# Side-chain requirements for a nanobody against a DJ-1/PfpI family protein

The surface covered by the binder was a helical stretch of a gammaproteobacterial DJ-1/PfpI family protein, together with neighbouring loops and strands. It was acidic at one end and largely nonpolar along one flank. All structures and binding effects described here were computed rather than measured, and may be mistaken.

Target sequence: MKTILIIAPEGGMLLEATGIADIFTRANQLRPADAPEPHYQVTLATTQPHHVIHGASGFKLLAEHRLCDLAPHTPFDTIMVTGRGLTEEEGDQVAQWLSQAAPYARRVVSVCGGALLLTQAG

Starting nanobody (VHH): QVQLQESGGGLVQAGGSLRLSCAASGHTDGIRIMGWFRQAPGKEREFVGAISIRSGSTSYADSVKDRFTISRDNAKNTVYLEMNNLKPEDTAVYYCAAVKVIEEGGYIEGFRIYWGQGTQVTVSS

The two are predicted to dock like this:
Amino acid sequence: MKTILIIAPEGGMLLEATGIADIFTRANQLRPADAPEPHYQVTLATTQPHHVIHGASGFKLLAEHRLCDLAPHTPFDTIMVTGRGLTEEEGDQVAQWLSQAAPYARRVVSVCGGALLLTQAG
Amino acid sequence: QVQLQESGGGLVQAGGSLRLSCAASGHTDGIRIMGWFRQAPGKEREFVGAISIRSGSTSYADSVKDRFTISRDNAKNTVYLEMNNLKPEDTAVYYCAAVKVIEEGGYIEGFRIYWGQGTQVTVSS
């Protein structure tokens, strides 16, 4: 089982986060029926000091985590950052967290408007 | 792309001091954080400390707090790790890392993490 952290901005387009989550959900559904467990476990974190992410559309997501509560050495397989909508301050916050967390993840992926940027230390 | 070059490693006796340097070159615009990790033989790579390029704010692992200091010279795209009161358990390969934001059209589009090749620090008793 691989753990996926999605970090989503306040005020952004919710499709980036929900679309990523749905892709991993579909991958789990396509597993052989005799597989012992879900291939992926997806969780959502907000940059905000509260658990509600307000979308630009007016819809809301409930984040399981606040980034400020996540210990940087928590072993996520993949950290995904949905980028469009990040303020400069949110960007600094995420960069600061990533500066400590990256070695414990297999990969760090940035997602914005359908574009992916790969960042990974060896 | 960004290149990170560490220097200043070597052999030092316990209680001694060393200063490591990490110079960033290439497309350095957008680097927000630079920092240091270390890896001792048979252990996982661990965080040592980091500095915000824009604010100068620093953070440190508990194991090195009060002994190690990170500073920056933004004109040279260089950060330093001053290591004082070194102990044998500080022996490791020290790696520089940088976190860069990728901006397009006024938006933060992503993040990239760059690593140096590492420099050996050996603290003898």

Residues are numbered sequentially along each chain, without an antibody numbering scheme. Initially, the binder's CDR1 and CDR2 faced the target's Glu88, Asp92 and Gln96, its CDR3 lay along the nonpolar flank, and its framework met the target around Gln100 and Pro103. Each step was compared with the parent sequence, meaning the best design up to that point.

## 1. I108Y

The I108Y variant showed much poorer predicted binding. In the parent, Ile108 of CDR3 packed against the target's Leu86 and Glu88, whereas the variant could not be placed reliably. A long, flat phenol may have fitted poorly where a compact aliphatic group had rested.

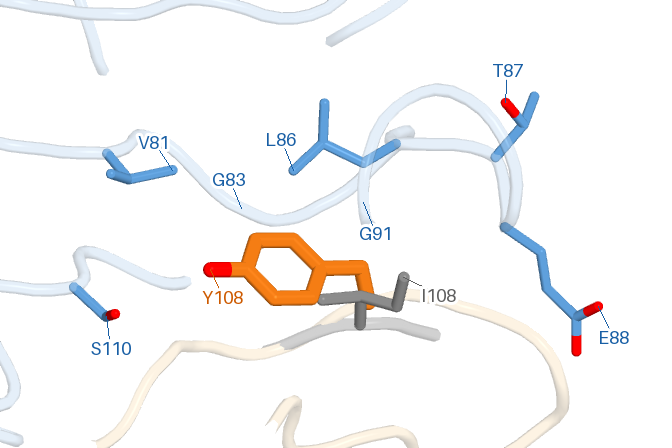
I108Y near target Leu86 and Glu88, with the old side chain in gray, the new one in orange and target residues in blue. Dashes in these pictures mark polar contacts in a single prediction; the text follows the consensus of the predictions, so the two can differ.

## 2. R32H + S59N

Introduced into the binder, R32H + S59N gave a severely compromised predicted affinity. Arg32 of CDR1 had formed salt bridges with target Glu88 and Asp92, and Ser59 of CDR2 had hydrogen-bonded to target Gln96. No dependable complex emerged. Histidine, shorter and mostly neutral, was an unlikely replacement for those bridges, although the two substitutions were not separated.

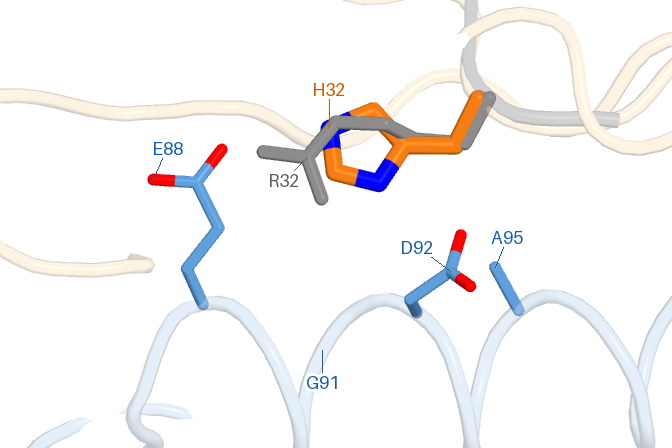
R32H beside target Glu88 and Asp92.

## 3. R54P

Given R54P, the model expected greatly diminished binding. Arg54 of CDR2 had been the second arginine paired with target Glu88 and Asp92, and without it the binder's position was uncertain. Proline removed the charge and may also have distorted the loop.

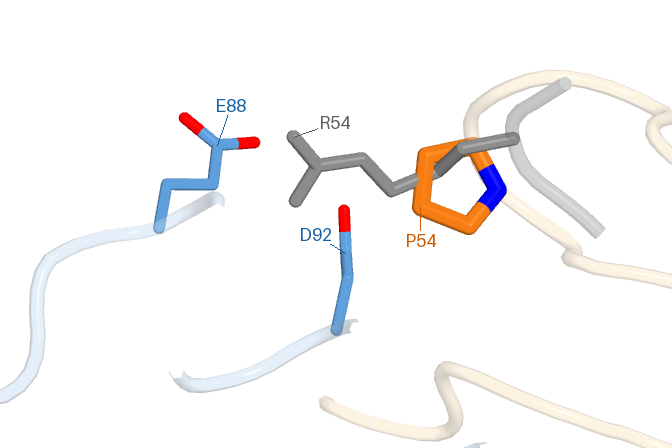
R54P opposite target Glu88 and Asp92.

## 4. I33H

The I33H variant showed essentially unchanged predicted binding. Histidine in this CDR1 position lay on target Ala95, Gln96 and Ser99, as isoleucine had. The binder's Tyr107 and Ile108 gained contacts with target Gly85 and Gly91, respectively, while its Ser59 lost the hydrogen bond to Gln96. This partly polar patch apparently tolerated a ring, but the starting design remained the parent.

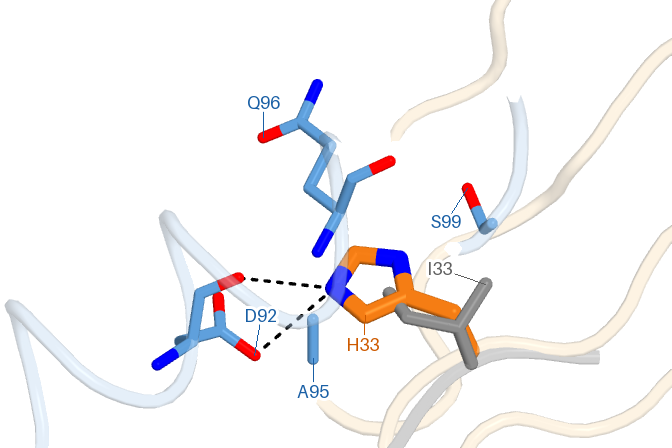
I33H over target Ala95, Gln96 and Ser99.

## 5. S55D + I113P

Introduced together, S55D + I113P gave an improved predicted affinity. Position 55 in CDR2 had no persistent target contact as either residue, and Pro113 in CDR3 kept isoleucine's packing on target Ala102 and Val108. Elsewhere, binder Arg32 gained a hydrogen bond to the backbone of target Glu88, binder Val99 reached target Leu98, and binder Trp115 reached target Ala102. Proline may have stiffened CDR3 in a suitable shape, but neither substitution was tested alone. Both were carried forward.

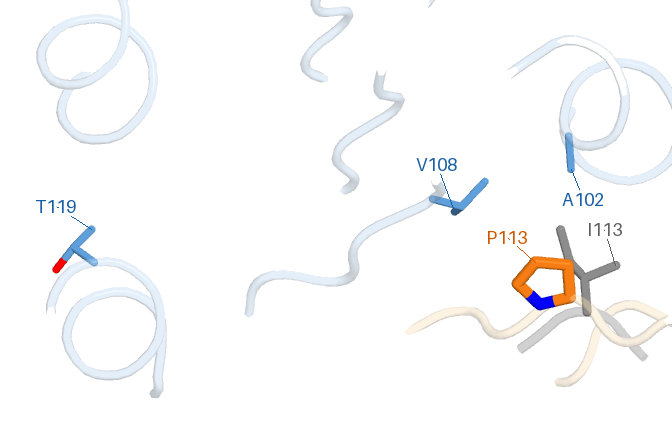
I113P beside target Ala102 and Val108.

## 6. F111V

Given F111V, the model expected improved binding. Phe111 of CDR3 had contacted target Val81, Leu86, Gly91, Val94, Ala95 and Leu98. Valine retained Val81, Val94 and Ala95, along with the backbone hydrogen bond to target Ser110.

Other contacts shifted as well. The binder's framework Arg45 gained a hydrogen bond to the backbone of target Ala105, its Phe47 met target Tyr104, and its Arg112 met target Ser110. Binder Arg32 lost its bond to the Glu88 backbone, Ser59 its bond to Gln96, and Trp115 its packing on target Pro103. The smaller side chain may have let the nanobody settle differently against the helix. This variant became the parent.

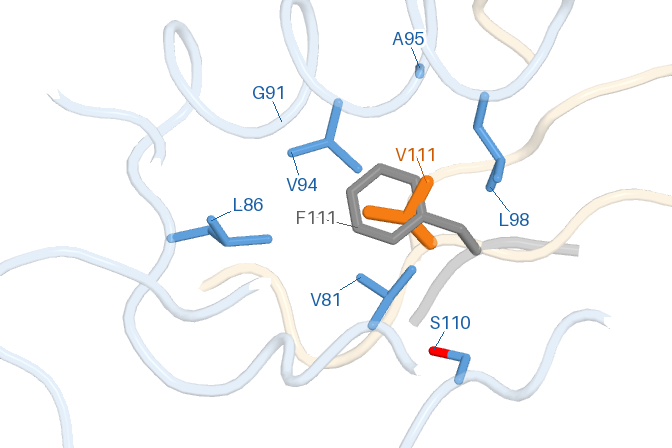
F111V among target Val81, Leu86, Val94, Ala95 and Leu98.

## 7. E103Y

The E103Y variant showed far poorer predicted binding. Glu103 of CDR3 had sat near the like-charged target Glu88, and tyrosine replaced this repulsion with a hydrogen bond. However, binder Arg45 lost its bonds to the backbone of target Pro103 and Ala105, and binder Phe47 left target Tyr104. New packing by binder Phe37 on target Ser99 and Gln100, and by binder Trp115 on Pro103, apparently did not compensate. The local gain may thus have come at the framework's expense.

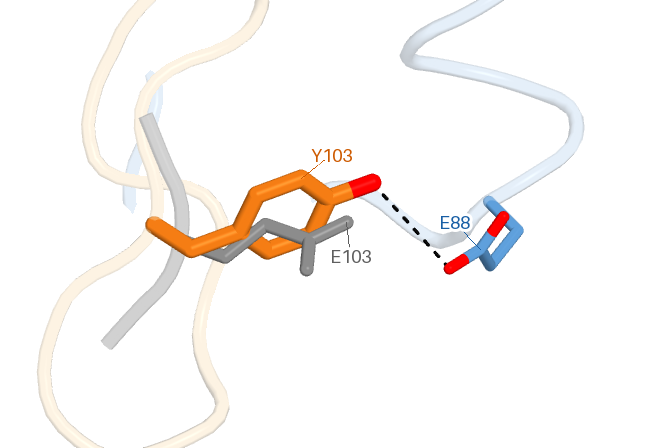
E103Y next to target Glu88.

## 8. R32K

Introduced alone, R32K gave a heavily compromised predicted affinity. Although the charge was preserved, no convincing arrangement of the complex was found. Bridging target Glu88 and Asp92 probably depended on arginine's reach and broad guanidinium group, which neither lysine nor histidine offers.

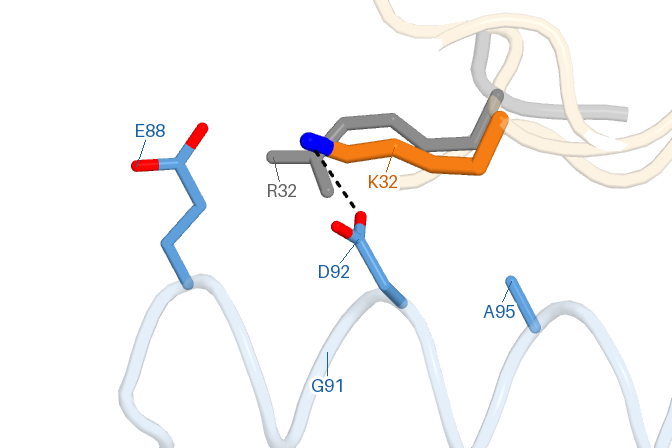
R32K facing target Glu88 and Asp92.

## 9. Y107G + V111Y

Given Y107G + V111Y, the model expected sharply diminished binding. Tyr107 of CDR3 had no lasting target contact in this parent, while binder Val111 sat against target Val81, Val94 and Ala95. The variant's placement was unresolved. A bulky, hydroxyl-bearing ring may have suited that nonpolar site poorly, or glycine may have loosened the loop.

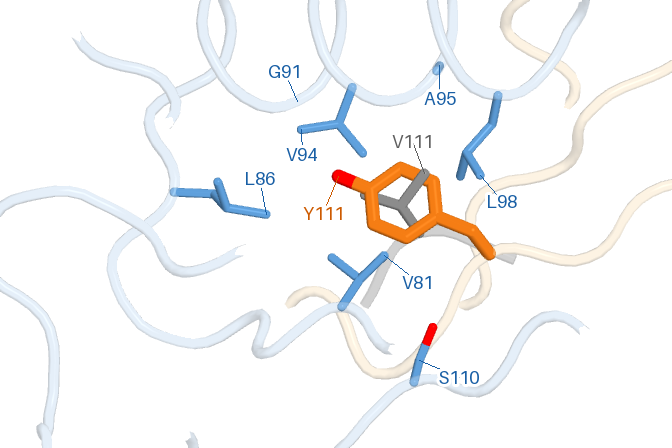
V111Y near target Val81, Val94 and Ala95.

## 10. R32K + V111I + P113Y

The R32K + V111I + P113Y variant showed much poorer predicted binding and had no trustworthy binding geometry. It enlarged two nonpolar CDR3 residues, including Pro113, which had rested on target Leu98, Ala102 and Val108. Since R32K alone had been enough to cause such a loss, little could be inferred about the other two substitutions.

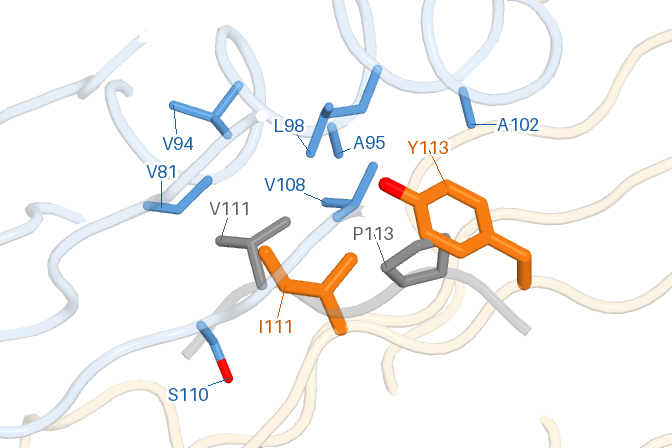
V111I and P113Y along target Val81, Val94, Leu98, Ala102 and Val108.

## 11. V99I + E109D + P113F

Introduced into CDR3, V99I + E109D + P113F gave a strongly compromised predicted affinity. Binder Val99 had packed on target Ala95, Leu98 and Ser99, and binder Glu109 on target Arg84. The new contacts could not be assigned with confidence. Added bulk at binder positions 99 and 113 may have crowded Leu98, which both had touched, while aspartate had less reach toward Arg84.

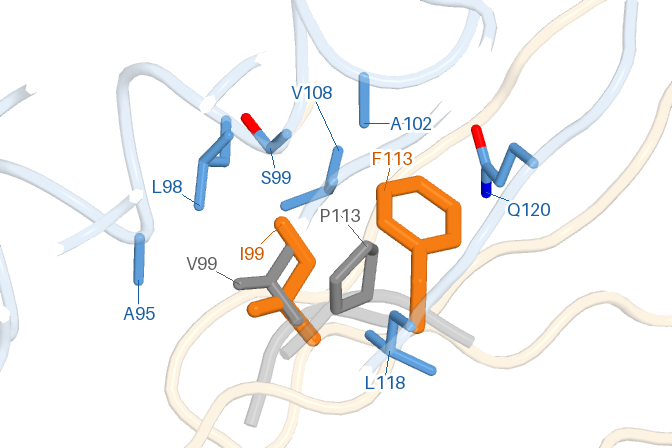
V99I and P113F around target Ala95, Leu98, Ser99 and Ala102.

## 12. S59P + Y107D + V111A

Given S59P + Y107D + V111A, the model expected greatly diminished binding and settled on no clear orientation. Binder Ser59 had only grazed target Gln96 and Gln100, and binder Tyr107 lacked a steady partner. Alanine may have underfilled the site occupied by binder Val111, though a backbone constraint from proline or the added negative charge could also have contributed.

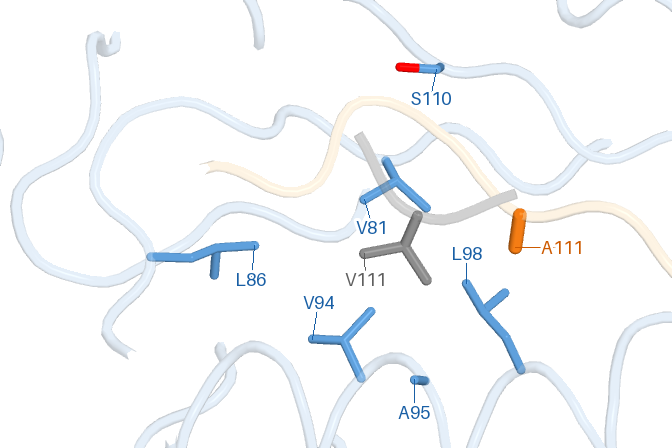
V111A near target Val81, Val94 and Ala95.

## 13. I33L + S59T + V99K

The I33L + S59T + V99K variant showed far poorer predicted binding, with no well-defined complex. Binder Ile33 and Val99 had shared the helical surface at target Ala95 and Ser99, with binder Ser59 at the margin. The first two substitutions were chemically mild, so a lysine charge beside target Leu98 was the likeliest, though unproven, cause.

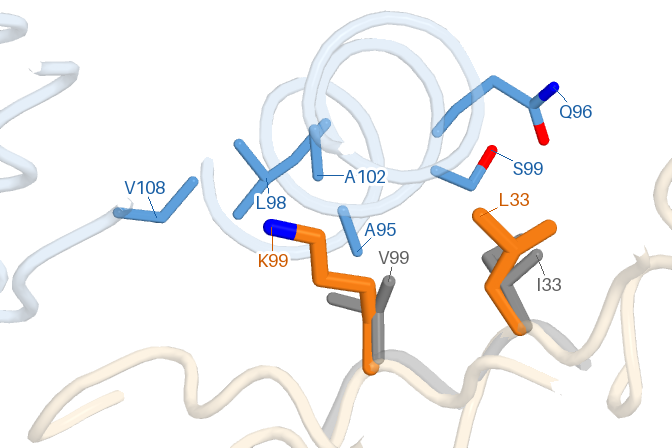
V99K and I33L, laid onto the earlier design's pose, by target Ala95, Gln96, Leu98 and Ser99.

## 14. A50L + R54N + E104G

Introduced together, A50L + R54N + E104G gave a badly compromised predicted affinity, and the interface could not be located reliably. Ala50 of CDR2 had merely brushed target Ser99, and Glu104 of CDR3 had no consistent contact. Asparagine, like proline earlier, could not reproduce the salt bridges of binder Arg54 with target Glu88 and Asp92, which plausibly accounted for much of the loss.

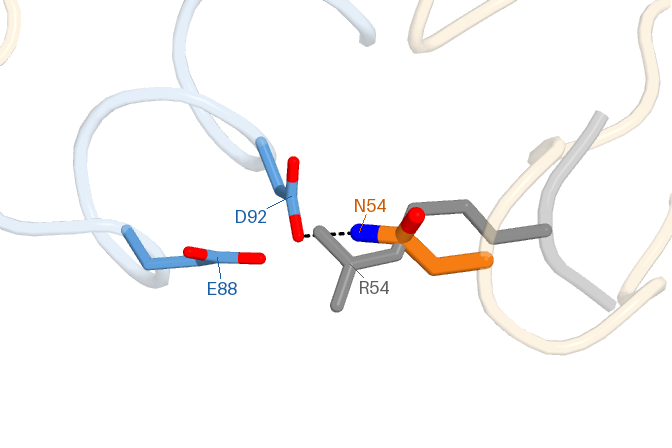
R54N opposite target Glu88 and Asp92.

## 15. V101S + E103R + P113R

Given V101S + E103R + P113R in CDR3, the model expected markedly diminished binding and yielded no credible placement. Binder Val101 had lightly touched target Gly91 and Ala95. Arginine at binder position 103 could in principle have complemented target Glu88, but at 113 it brought a long, charged group to a nonpolar patch. The individual effects remained unknown.

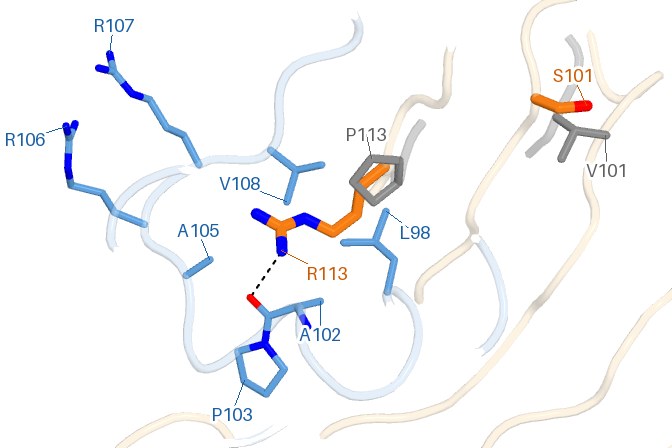
P113R and V101S, with target Leu98, Ala102 and Val108.

## 16. G110L

The G110L variant showed much poorer predicted binding, and its contacts were indeterminate. Gly110 of CDR3 had made only glancing contact with target Gly83 and Ser110. There may have been no room for a side chain, or the loop may have needed glycine's backbone freedom.

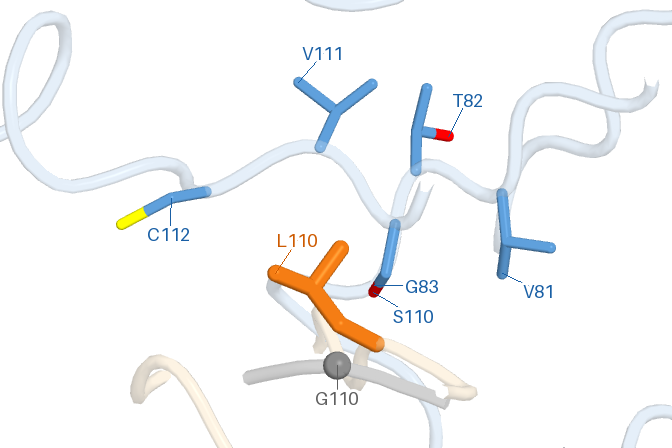
G110L, laid onto the earlier design's pose, near target Gly83 and Ser110.

## 17. I33F + E103Y + Y107S

Introduced into the binder, I33F + E103Y + Y107S gave an improved predicted affinity. Binder Phe33 covered target Ala95, Gln96 and Ser99, as isoleucine had, while binder Tyr103 hydrogen-bonded to and packed against target Glu88. Binder Ser107, like the tyrosine before it, made no regular contact. Unlike in step 7, the framework bonds from Arg45 were present. The effect of E103Y therefore appeared to depend on one or both companions, although the contacts did not reveal how. All three were retained.

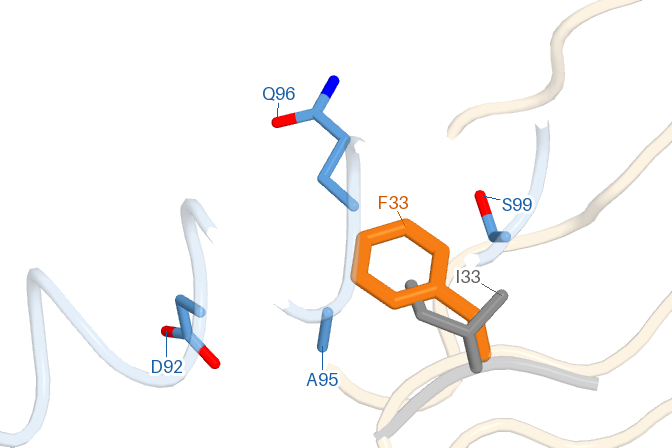
I33F over target Ala95, Gln96 and Ser99.

## The resulting design and what the predictions favored

The best design carried I33F + S55D + E103Y + Y107S + F111V + I113P. It had a confidently modelled interface and far better predicted binding than the starting nanobody.

Final sequence: QVQLQESGGGLVQAGGSLRLSCAASGHTDGIRFMGWFRQAPGKEREFVGAISIRDGSTSYADSVKDRFTISRDNAKNTVYLEMNNLKPEDTAVYYCAAVKVIYEGGSIEGVRPYWGQGTQVTVSS

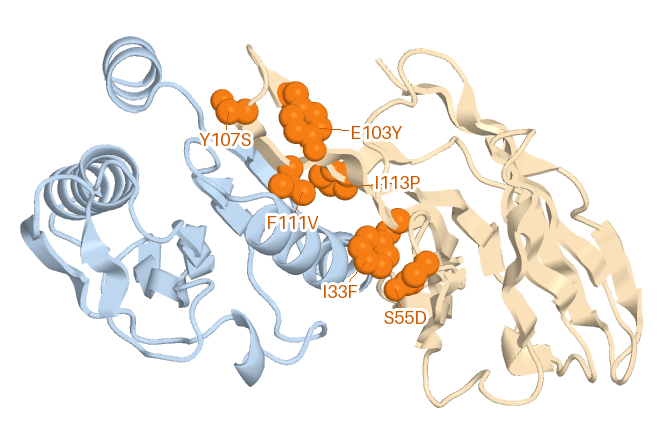
The final complex, with the target in pale blue, the binder in pale orange and side chains that differ from the start as orange spheres.

At the target's acidic Glu88 and Asp92, the predictions favored arginine at binder positions 32 and 54. In the final design, Arg32 bridged both acids and Arg54 paired with Asp92. Binder Tyr103 added a hydrogen bond to Glu88, but was favored only alongside Phe33 and Ser107. The adjacent helical face accepted isoleucine or a ring at binder position 33.

Along the nonpolar flank, the predictions favored compact binder residues: Val99 on target Ala95 and Leu98, Val111 among target Val81, Val94, Ala95 and Leu98, and Pro113 on target Ala102 and Val108. Binder Ile108, Glu109 and Gly110 were retained beside the target loop bearing Arg84 and Leu86, with Glu109 forming a salt bridge to Arg84. At the far end, framework Phe37, Arg45 and Phe47 held the target region from Ser99 to Ala105.

The predictions argued against replacing either acid-facing arginine, putting tyrosine at binder position 108 or leucine at 110, and disturbing the framework contacts. Less certainly, because the evidence came from combined substitutions, they also disfavored extra bulk or charge at binder positions 99 and 113, and either enlarging or trimming Val111.